Designing a minibinder for a Microbispora anti-sigma factor antagonist

Target, the anti-sigma factor antagonist from Microbispora: MSVTGPRSTLKVASTVHGAAVVVRVEGDLDAGTVHLLHDELDGLWKSPGTSVIVLDVAELGFCDSRGLSELISALQRGQALNVRFMLSGVQGVLRRVLTITGLRNVFEQHPTLAEALVQATDGGSDSDSGGLFETAGGR

Starting binder: NKTFDKLFDKVPESLEDKKEAVVDNARNNIDDDEIEDLIQYLEQFVESIKEDLKDDDIDDDVMRIFMAILKFLKEIVKKLKRILRRRKKKKN

Here is the predicted structure of the unmutated complex.
């Protein structure tokens, strides 16, 4: 009976870095918000030319079992499609979740987005668009 | 997918490796209030998994992983409650 708590939110944004796509998430990953990440990734799985997805979770503040299920599904989908799936910025609640569930070694993880992108692409060109992450008013 | 299956075969082993470290850390390095908070957090995660397992549409691979995780978390909670129980006896 959790019907009266604060509404959870999740911001999801993608930017292209060569053959890698960075998906940034901010907020809560739970039953009420997981569809936002799922739909974003679903579009990327169908996109030709993507060989690496980096899910940047540095600003993720909450993750429950439904959020964890989505991460597992993303890894499965990437393996089936030969798309490398990485996490960057694992900290706080997600680090705890992965530790207590024994899934730490299942996901490729890098401490920062910059380090993940080095592993994903060495010669990727810098884009003219610069940081495309939108600073929504909800922050 | 044979590579994905091999990764998940390691999950039970990874859980066993972590069990003693979690319990030892709780016994040696955190106080009763912190252990109580950890127990509450783990019980909430256990209940979340139980609810997900009731979903008829759950993926079979996710279900297998969640069953293993559920067993592991219940064991940890049991051991943490045992630590608290022993500490309460010494206070009284």
């Amino acid at each position: 009976m959790s019907v009266t708590g604060p509404r959870s939110t999740l911001k999801v944004a993608s930017t292209v870095h060569g053959a890698a796509v960075v998906v940034r998430v901010e907020g809560d990953l739970d039953a009420g918000t997981v569809h936002l990440l799922h739909d974003e990734l679903d579009g990327l799985w169908k996109s030709p030319g993507t060989s690496v997805i980096v899910l940047d979770v540095a600003e993720l503040g909450f993750c429950d079992s439904r959020g964890l299920s989505e991460l597992i599904s993303a890894l499965q989908r990437g393996q089936a499609l030969n798309v490398r799936f990485m996490l960057s910025g694992v900290q706080g609640v997600l680090r705890r979740v992965l530790t207590i569930t024994g899934l730490r070694n299942v996901f490729e993880q890098h401490p920062t987005l910059a380090e993940a992108l080095v592993q994903a692409t060495d010669g990727g060109s810098d884009s003219d668009s610069g940081g495309l992450f939108e600073t929504a008013g909800g922050r | 997918n044979k590579t994905f299956d091999k990764l998940f075969d390691k999950v039970p082993e990874s859980l066993e490796d972590k069990k003693e470290a979690v319990v030892d850390n709780a016994r040696n390095n955190i106080d009763d209030d912190e252990i109580e908070d950890l127990i509450q957090y783990l019980e909430q995660f256990v209940e979340s998994i139980k609810e997900d397992l009731k979903d008829d549409d759950i993926d079979d691979d996710v279900m297998r992983i969640f069953m293993a995780i559920l067993k592991f978390l219940k064991e940890i909670v049991k051991k943490l409650k045992r630590i608290l129980r022993r500490r309460k006896k010494k206070k009284n």

Every structure and binding outcome here is computed, and none comes from a measurement.

The first candidate carries p.Phe45Met and p.Ser48Gln in the binder's second helix, and the model finds it less likely to bind than the starting design. Phe45 originally rests against target Ser65, Val97 and Thr101, while Ser48 hydrogen-bonds to Ser65. The variant cannot be placed reliably, so its contacts are unknown. Losing a flat ring and lengthening a short polar side chain could each spoil the fit. The starting design remains the current lead.

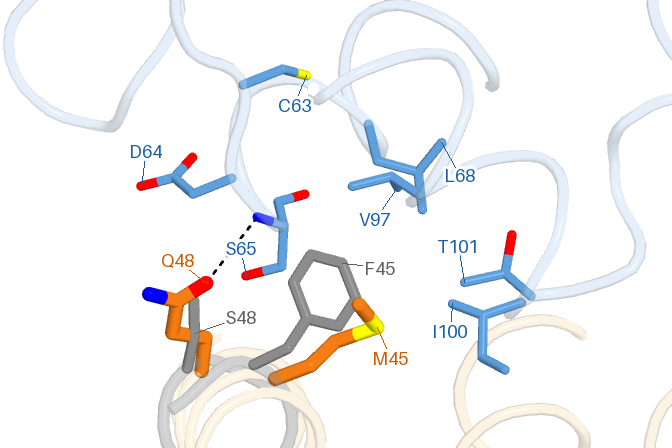
The p.Phe45Met and p.Ser48Gln edits near target Ser65, Val97 and Thr101, with old side chains gray, new ones orange and target residues blue. Dashes in these pictures mark polar contacts in a single prediction; the text counts only contacts that most of the models share.

With p.Leu15Phe in the first helix and p.Phe66Trp in the third, the binder is less likely to bind, by the model. In the current lead, Leu15 lies against target Gly102, and Phe66 against target Ser65, Leu68 and Ser69. No dependable pose emerges for the variant. Both edits add rigid bulk, so crowding at either site is plausible.

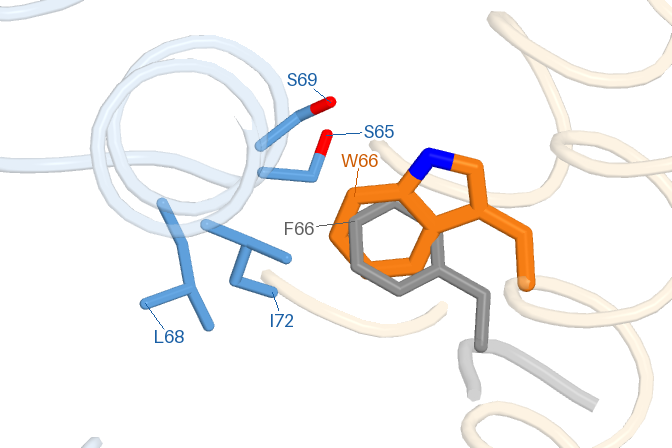
The p.Phe66Trp edit beside target Ser65, Leu68, Ser69 and Ile72.

Combining p.Ile49Tyr in the second helix with p.Ile65Val in the third makes predicted binding far less likely. The current lead's Ile49 only grazes target Ser65, and its Ile65 sits against target Ile72. The variant's position on the target is uncertain. Valine may shorten a useful hydrophobic contact, or tyrosine may be too large for its site, and the two effects cannot be separated.

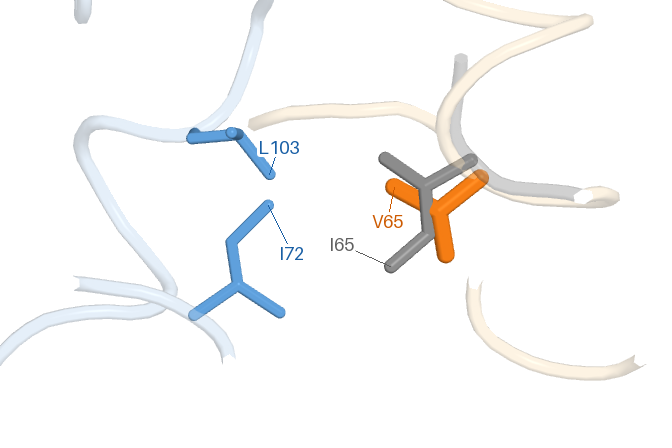
The p.Ile65Val edit near target Ile72 and Leu103, with the variant overlaid on the earlier design's pose.

The candidate with p.Thr3Ser and p.Asp52Ile is less likely to bind, according to the model. Thr3, at the start of the binder's first helix, just brushes target Gln79, whereas Asp52 in the second helix hydrogen-bonds to target Ser65. The variant has no reliable pose. Isoleucine's side chain cannot hydrogen-bond, which makes that edit the more natural suspect, though it is not tested alone.

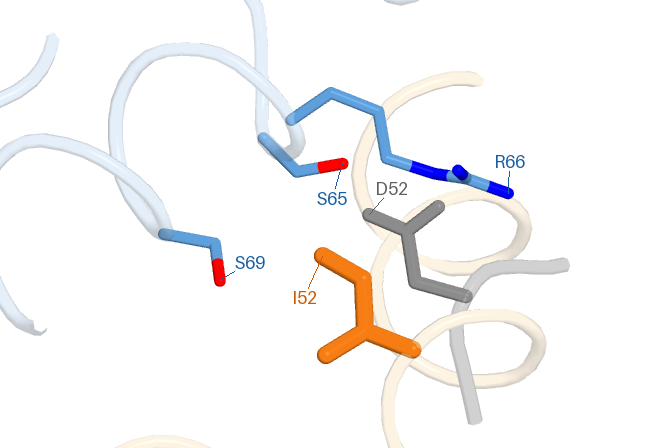
The p.Asp52Ile edit beside target Ser65, Arg66 and Ser69.

The pair p.Leu42Arg and p.Phe66Met yields a candidate that the model rates far more likely to bind. In the second helix, Arg42 lies against target Ile100 as leucine did, presumably through the hydrocarbon part of its side chain. In the third, Met66 keeps target Leu68 and Ser69 but gives up Ser65. Binder Phe45 now also reaches target Leu68, and binder Val62 reaches target Ser73. Slim, flexible methionine may let the helices settle closer, although arginine could contribute too. This becomes the current lead, and both edits carry forward.

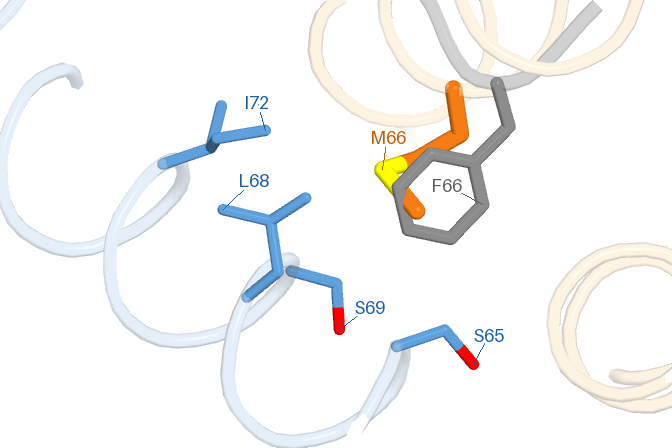
The p.Phe66Met edit with target Ser65, Leu68, Ser69 and Ile72.

Adding p.Ala21Lys and p.Val62Met lowers the modelled likelihood of binding. Position 21, in the first helix, makes no lasting target contact with either residue. Met62, in the third, meets the same target residues as valine, namely Ser69, Ile72 and Ser73, but neighbouring binder Asp61 loses its hydrogen bond to target Gln76. The longer side chain finds no new partner and may nudge the helix out of place.

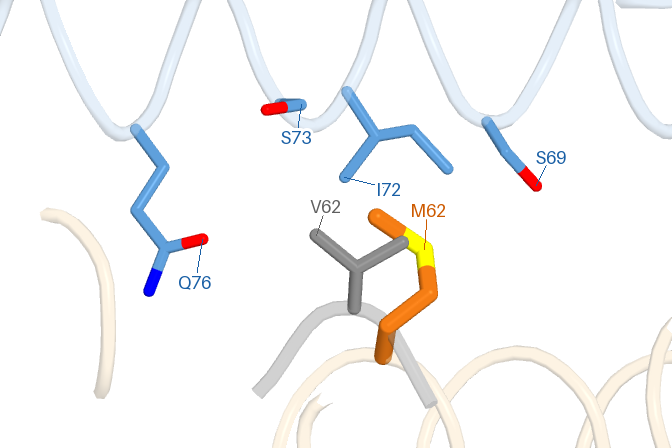
The p.Val62Met edit facing target Ser69, Ile72, Ser73 and Gln76.

With p.Val11Ile and p.Leu38Gln, the candidate is more likely to bind, by the model. In the first helix, Val11 touches target Leu103, while the slightly larger Ile11 rests on target Val106. In the second, Leu38 has no steady partner and Gln38 skims target Arg96. Binder Asp37 gains a salt bridge to that arginine, and binder Phe72 comes against target Gly102. Better hydrophobic reach and a more polar setting for the arginine may both help. This is now the current lead, with both edits kept.

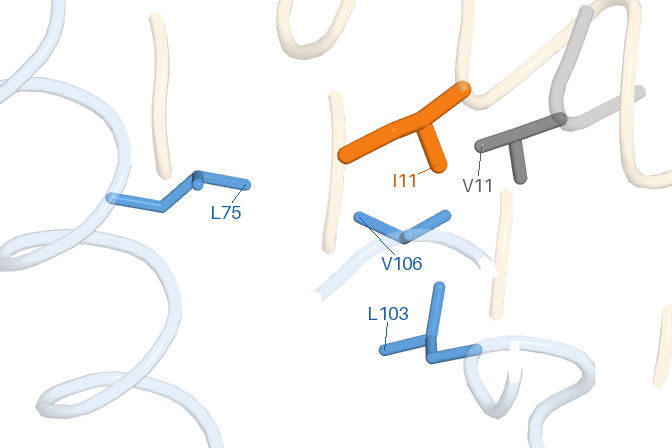
The p.Val11Ile edit near target Leu75, Leu103 and Val106.

The model judges a candidate with p.Lys18His and p.Lys91Gly less likely to bind. Lys18, in the first helix, lies against target Gly102. Histidine keeps that contact, adds packing on target Thr99 and Ile100, and hydrogen-bonds to their backbone. Binder Leu7 also picks up target Leu75, while position 91, at the end of the third helix, stays clear of the target. However, the salt bridge from binder Asp37 to target Arg96 disappears, which may outweigh the gains.

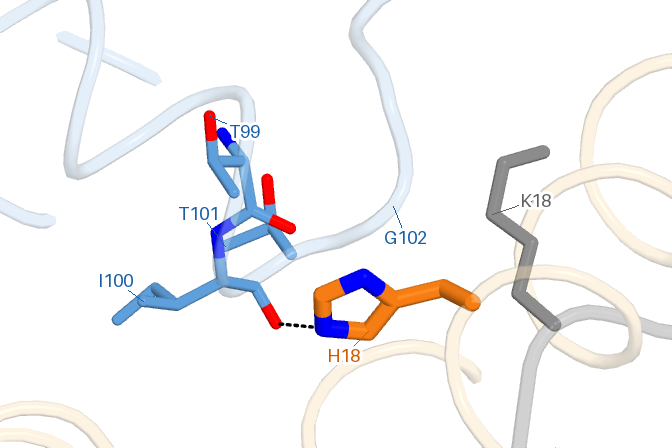
The p.Lys18His edit beside target Thr99, Ile100, Thr101 and Gly102, with the old binder overlaid on the new pose.

A candidate carrying p.Ile30Leu and p.Tyr41Trp is about as likely to bind as the current lead, by the model. Binder position 30 lies in a loop and has no regular target contact either way. In the second helix, Trp41 covers target Arg96 and Ile100 just as tyrosine does. Either aromatic face seems able to lie along these side chains, and the larger ring brings no evident benefit. Neither edit is kept.

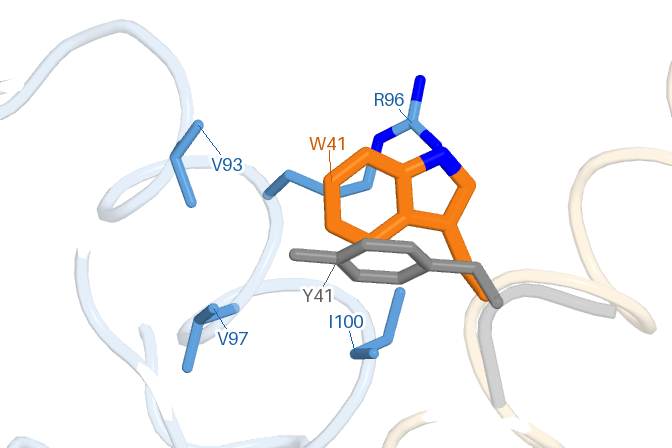
The p.Tyr41Trp edit against target Val93, Arg96, Val97 and Ile100.

Two first-helix edits, p.Glu13Arg and p.Lys19Tyr, leave the binder less likely to bind in the prediction. Neither position holds a steady target contact before or after. Elsewhere, binder Lys18 and Phe72 come away from target Gly102, and binder Asp61 loses its bond to target Gln76, although binder Met66 regains target Leu68, which it does not hold in the current lead. The effect appears indirect, and the contacts do not reveal its cause.

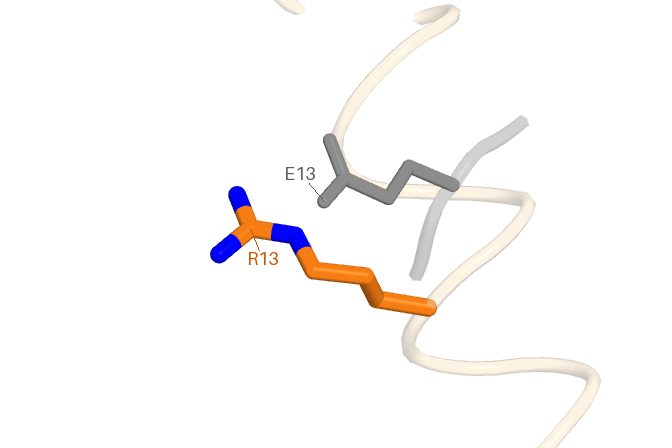
The p.Glu13Arg edit, with no target residue close enough to be drawn.

When p.Leu15Met accompanies p.Tyr41Trp, the model considers binding less likely. Leu15 sits against target Gly102, whereas Met15 only brushes target Thr101. Trp41 retains target Arg96 but loses Ile100. Binder Phe8 and Phe72 also lose target Gln76 and Gly102 respectively, while binder Ile11 gains target Leu103. Since tryptophan is tolerated alongside p.Ile30Leu, suspicion falls on methionine or on the combination. Branched leucine may fit better over the surface that glycine leaves open.

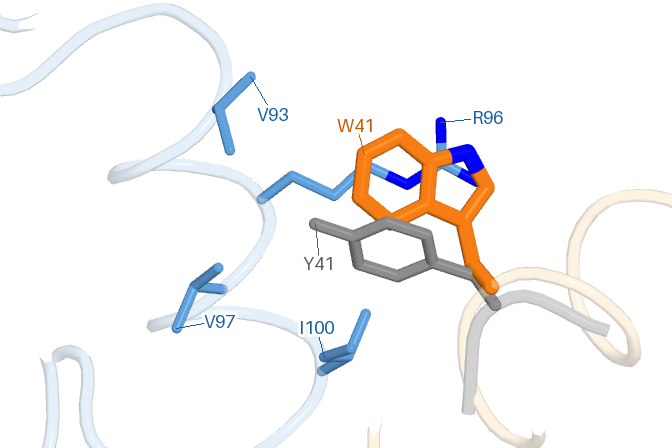
The p.Tyr41Trp edit near target Val93, Arg96, Val97 and Ile100.

The third-helix edits p.Ile69Thr and p.Leu73Thr give a candidate that is less likely to bind, by the model. Thr69 keeps isoleucine's contact with target Thr101 and adds target Leu103. Thr73 exchanges leucine's packing on target Ile100 for a hydrogen bond to its backbone. Binder Arg42 bonds to that backbone too, and binder Met66 reaches target Leu68. These additions apparently fail to compensate for putting small polar residues on a largely hydrophobic patch, where burying a hydroxyl costs its bonds to water.

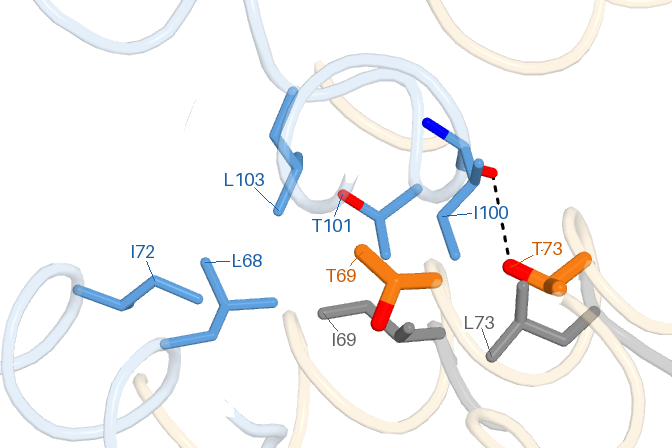
The p.Ile69Thr and p.Leu73Thr edits among target Leu68, Ile72, Ile100, Thr101 and Leu103.

Introducing p.Leu7Arg and p.Asp59Arg leaves the predicted chance of binding essentially unchanged. In the first helix, Leu7 only grazes target Gln79 and Val106. Arg7 lies against target Leu75 and Glu108, makes a backbone hydrogen bond with Gln79, and bonds to the backbone of target Asn105 and Val106. Binder Asp9 also gains a backbone bond with Gln79. In the binder's loop, position 59 remains marginal, skimming target Gln76 and now Ser73. Meanwhile, binder Asp61 loses target Gln76 and binder Leu73 loses target Ile100, perhaps cancelling the gains. The current lead stays.

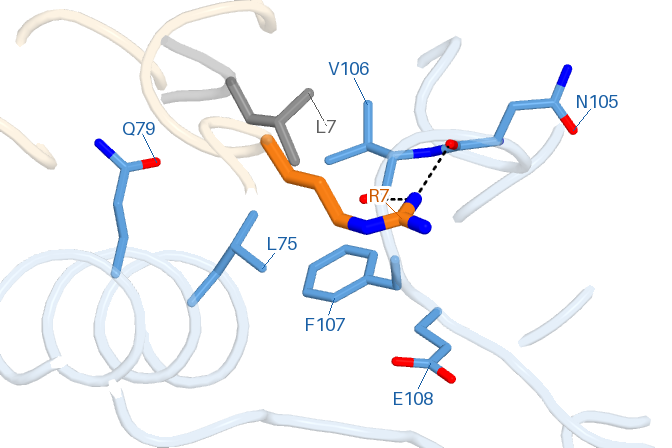
The p.Leu7Arg edit with target Leu75, Gln79, Asn105, Val106 and Glu108.

By the model, p.Phe45Leu together with p.Leu73Val makes the binder less likely to bind. The current lead's Phe45 spans target Asp64, Ser65, Leu68, Val97, Ile100 and Thr101, of which leucine retains only Ile100. Binder position 73, once shortened to valine, moves its contact from target Ile100 to Thr101. Both edits remain hydrophobic, so size and shape probably matter here, with leucine unable to fill the space of the ring.

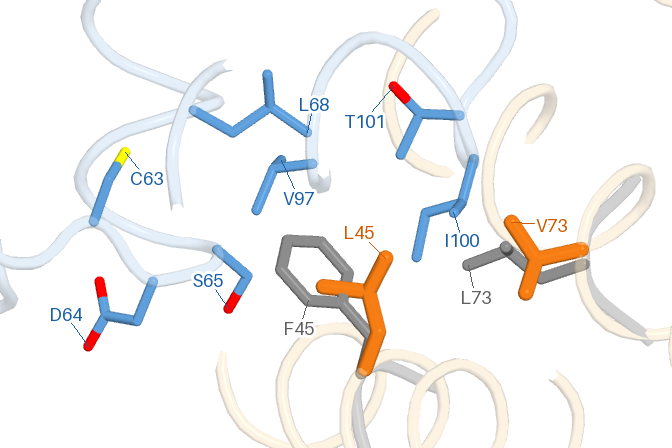
The p.Phe45Leu and p.Leu73Val edits near target Asp64, Ser65, Leu68, Val97, Ile100 and Thr101.

A candidate with p.Asp52Pro and p.Asp59Tyr is far less likely to bind, the model predicts. In the current lead, Asp52 hydrogen-bonds to target Ser65 and to the backbone of target Arg66, against which it also rests. Binder Asp59 has only a glancing contact with target Gln76. The model cannot settle on a pose for the variant. Proline cannot supply aspartate's side-chain bonds and tends to disrupt helices, making it a plausible cause, though tyrosine may share the cost.

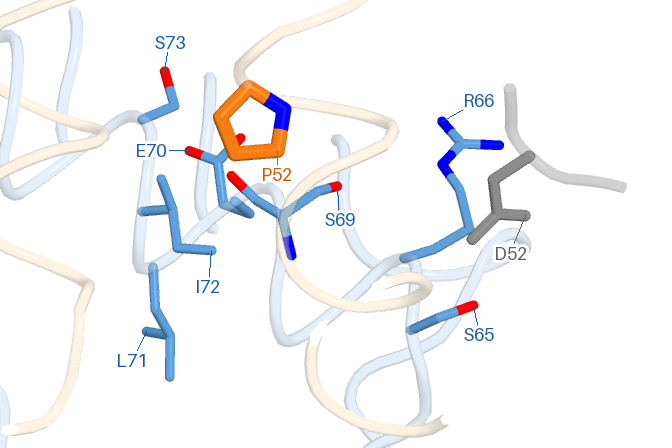
The p.Asp52Pro edit near target Ser65, Arg66 and Ser69, with the variant overlaid on the earlier design's pose.

Pairing p.Leu7Ile with p.Ile49Asn makes modelled binding less likely. Ile7 loses leucine's faint contacts with target Gln79 and Val106. Asn49 packs against and hydrogen-bonds to target Ser65, which isoleucine scarcely reaches. Binder Ile58 gains target Arg66, and binder Met66 gains target Ser65 and Leu68. Yet binder Ser48 loses its backbone bond with Ser65, binder Asp52 its bond to the Arg66 backbone, and binder Asp61 its bond to target Gln76. Asparagine may be displacing an existing polar network instead of extending it.

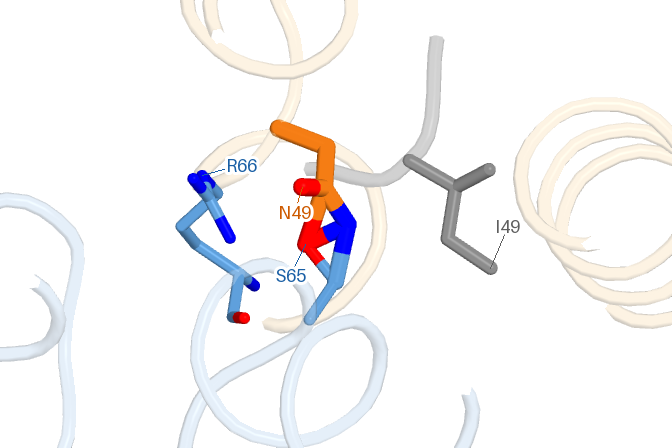
The p.Ile49Asn edit beside target Ser65 and Arg66.

With p.Ser14Asp and p.Phe45Tyr, the model again compares the candidate with the current lead and finds it less likely to bind. Position 14, in the first helix, has no steady target partner in either form. Tyr45 preserves all of phenylalanine's packing and adds hydrogen bonds to the backbone of target Cys63 and Asp64. These contacts do not explain the decline. Burying the hydroxyl may cost more than its bonds return, or the new charge on the binder may be unfavorable.

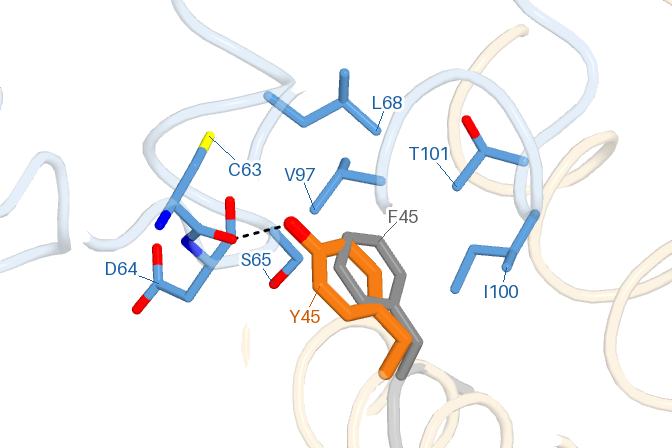
The p.Phe45Tyr edit among target Cys63, Asp64, Ser65, Leu68, Val97, Ile100 and Thr101.

The first-helix edits p.Asp5Leu and p.Leu7Val leave the candidate about equally likely to bind, by the model. Leu5 skims target Gln79 as aspartate does. Val7 firms up leucine's light contacts, packing against target Val106 and making a backbone hydrogen bond with Gln79. That these gains make little difference suggests a tolerant edge of the interface. Neither edit is carried forward.

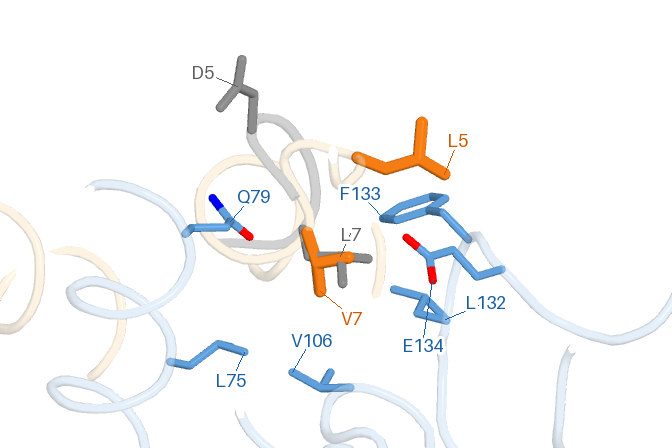
The p.Leu7Val and p.Asp5Leu edits near target Leu75, Gln79 and Val106.

The best design overall is the current lead, carrying p.Val11Ile, p.Leu38Gln, p.Leu42Arg and p.Phe66Met. By the model it is far more likely to bind than the starting design, and its interface is predicted with confidence.

Final sequence: NKTFDKLFDKIPESLEDKKEAVVDNARNNIDDDEIEDQIQYREQFVESIKEDLKDDDIDDDVMRIMMAILKFLKEIVKKLKRILRRRKKKKN

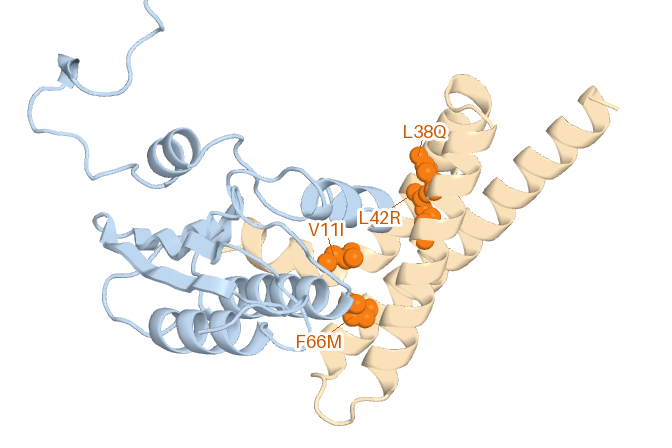
The whole final complex, with the target pale blue, the binder pale orange and side chains that differ from the start as orange spheres.

The predictions favor a binder that covers the target's Leu68, Ile72, Val97, Ile100 and Thr101 with well-fitted hydrophobic side chains. Binder Phe45 makes the broadest contact, and candidates with methionine, leucine or tyrosine there all fare worse. The third helix supports it with compact Val62, flexible Met66, and the larger hydrophobes Ile65, Ile69, Phe72 and Leu73. Target Ile100 also takes an aromatic ring from binder position 41 and the long side chain of binder Arg42. In the first helix, the favored arrangement puts Phe8 on target Ile72 and Gln76, Ile11 on target Val106, and Leu15 and Lys18 over target Gly102.

Around this core, the model prefers short polar side chains at binder Ser48 and Asp52 for target Ser65 and Arg66, and an acid at binder position 37, next to polar Gln38, for target Arg96. The bond from binder Asp61 to target Gln76 seems worth preserving, though one candidate loses it without a net cost. Binder positions 5 and 7 appear more forgiving.

Since the edits come in pairs, each preference is an inference. The predictions argue against shrinking the core hydrophobes or making them polar, adding bulk at binder positions 15, 49, 62 or 66, and replacing binder Asp52 with a side chain that cannot hydrogen-bond. They also give no reason to add hydrogen bonds at the expense of existing packing or polar pairs.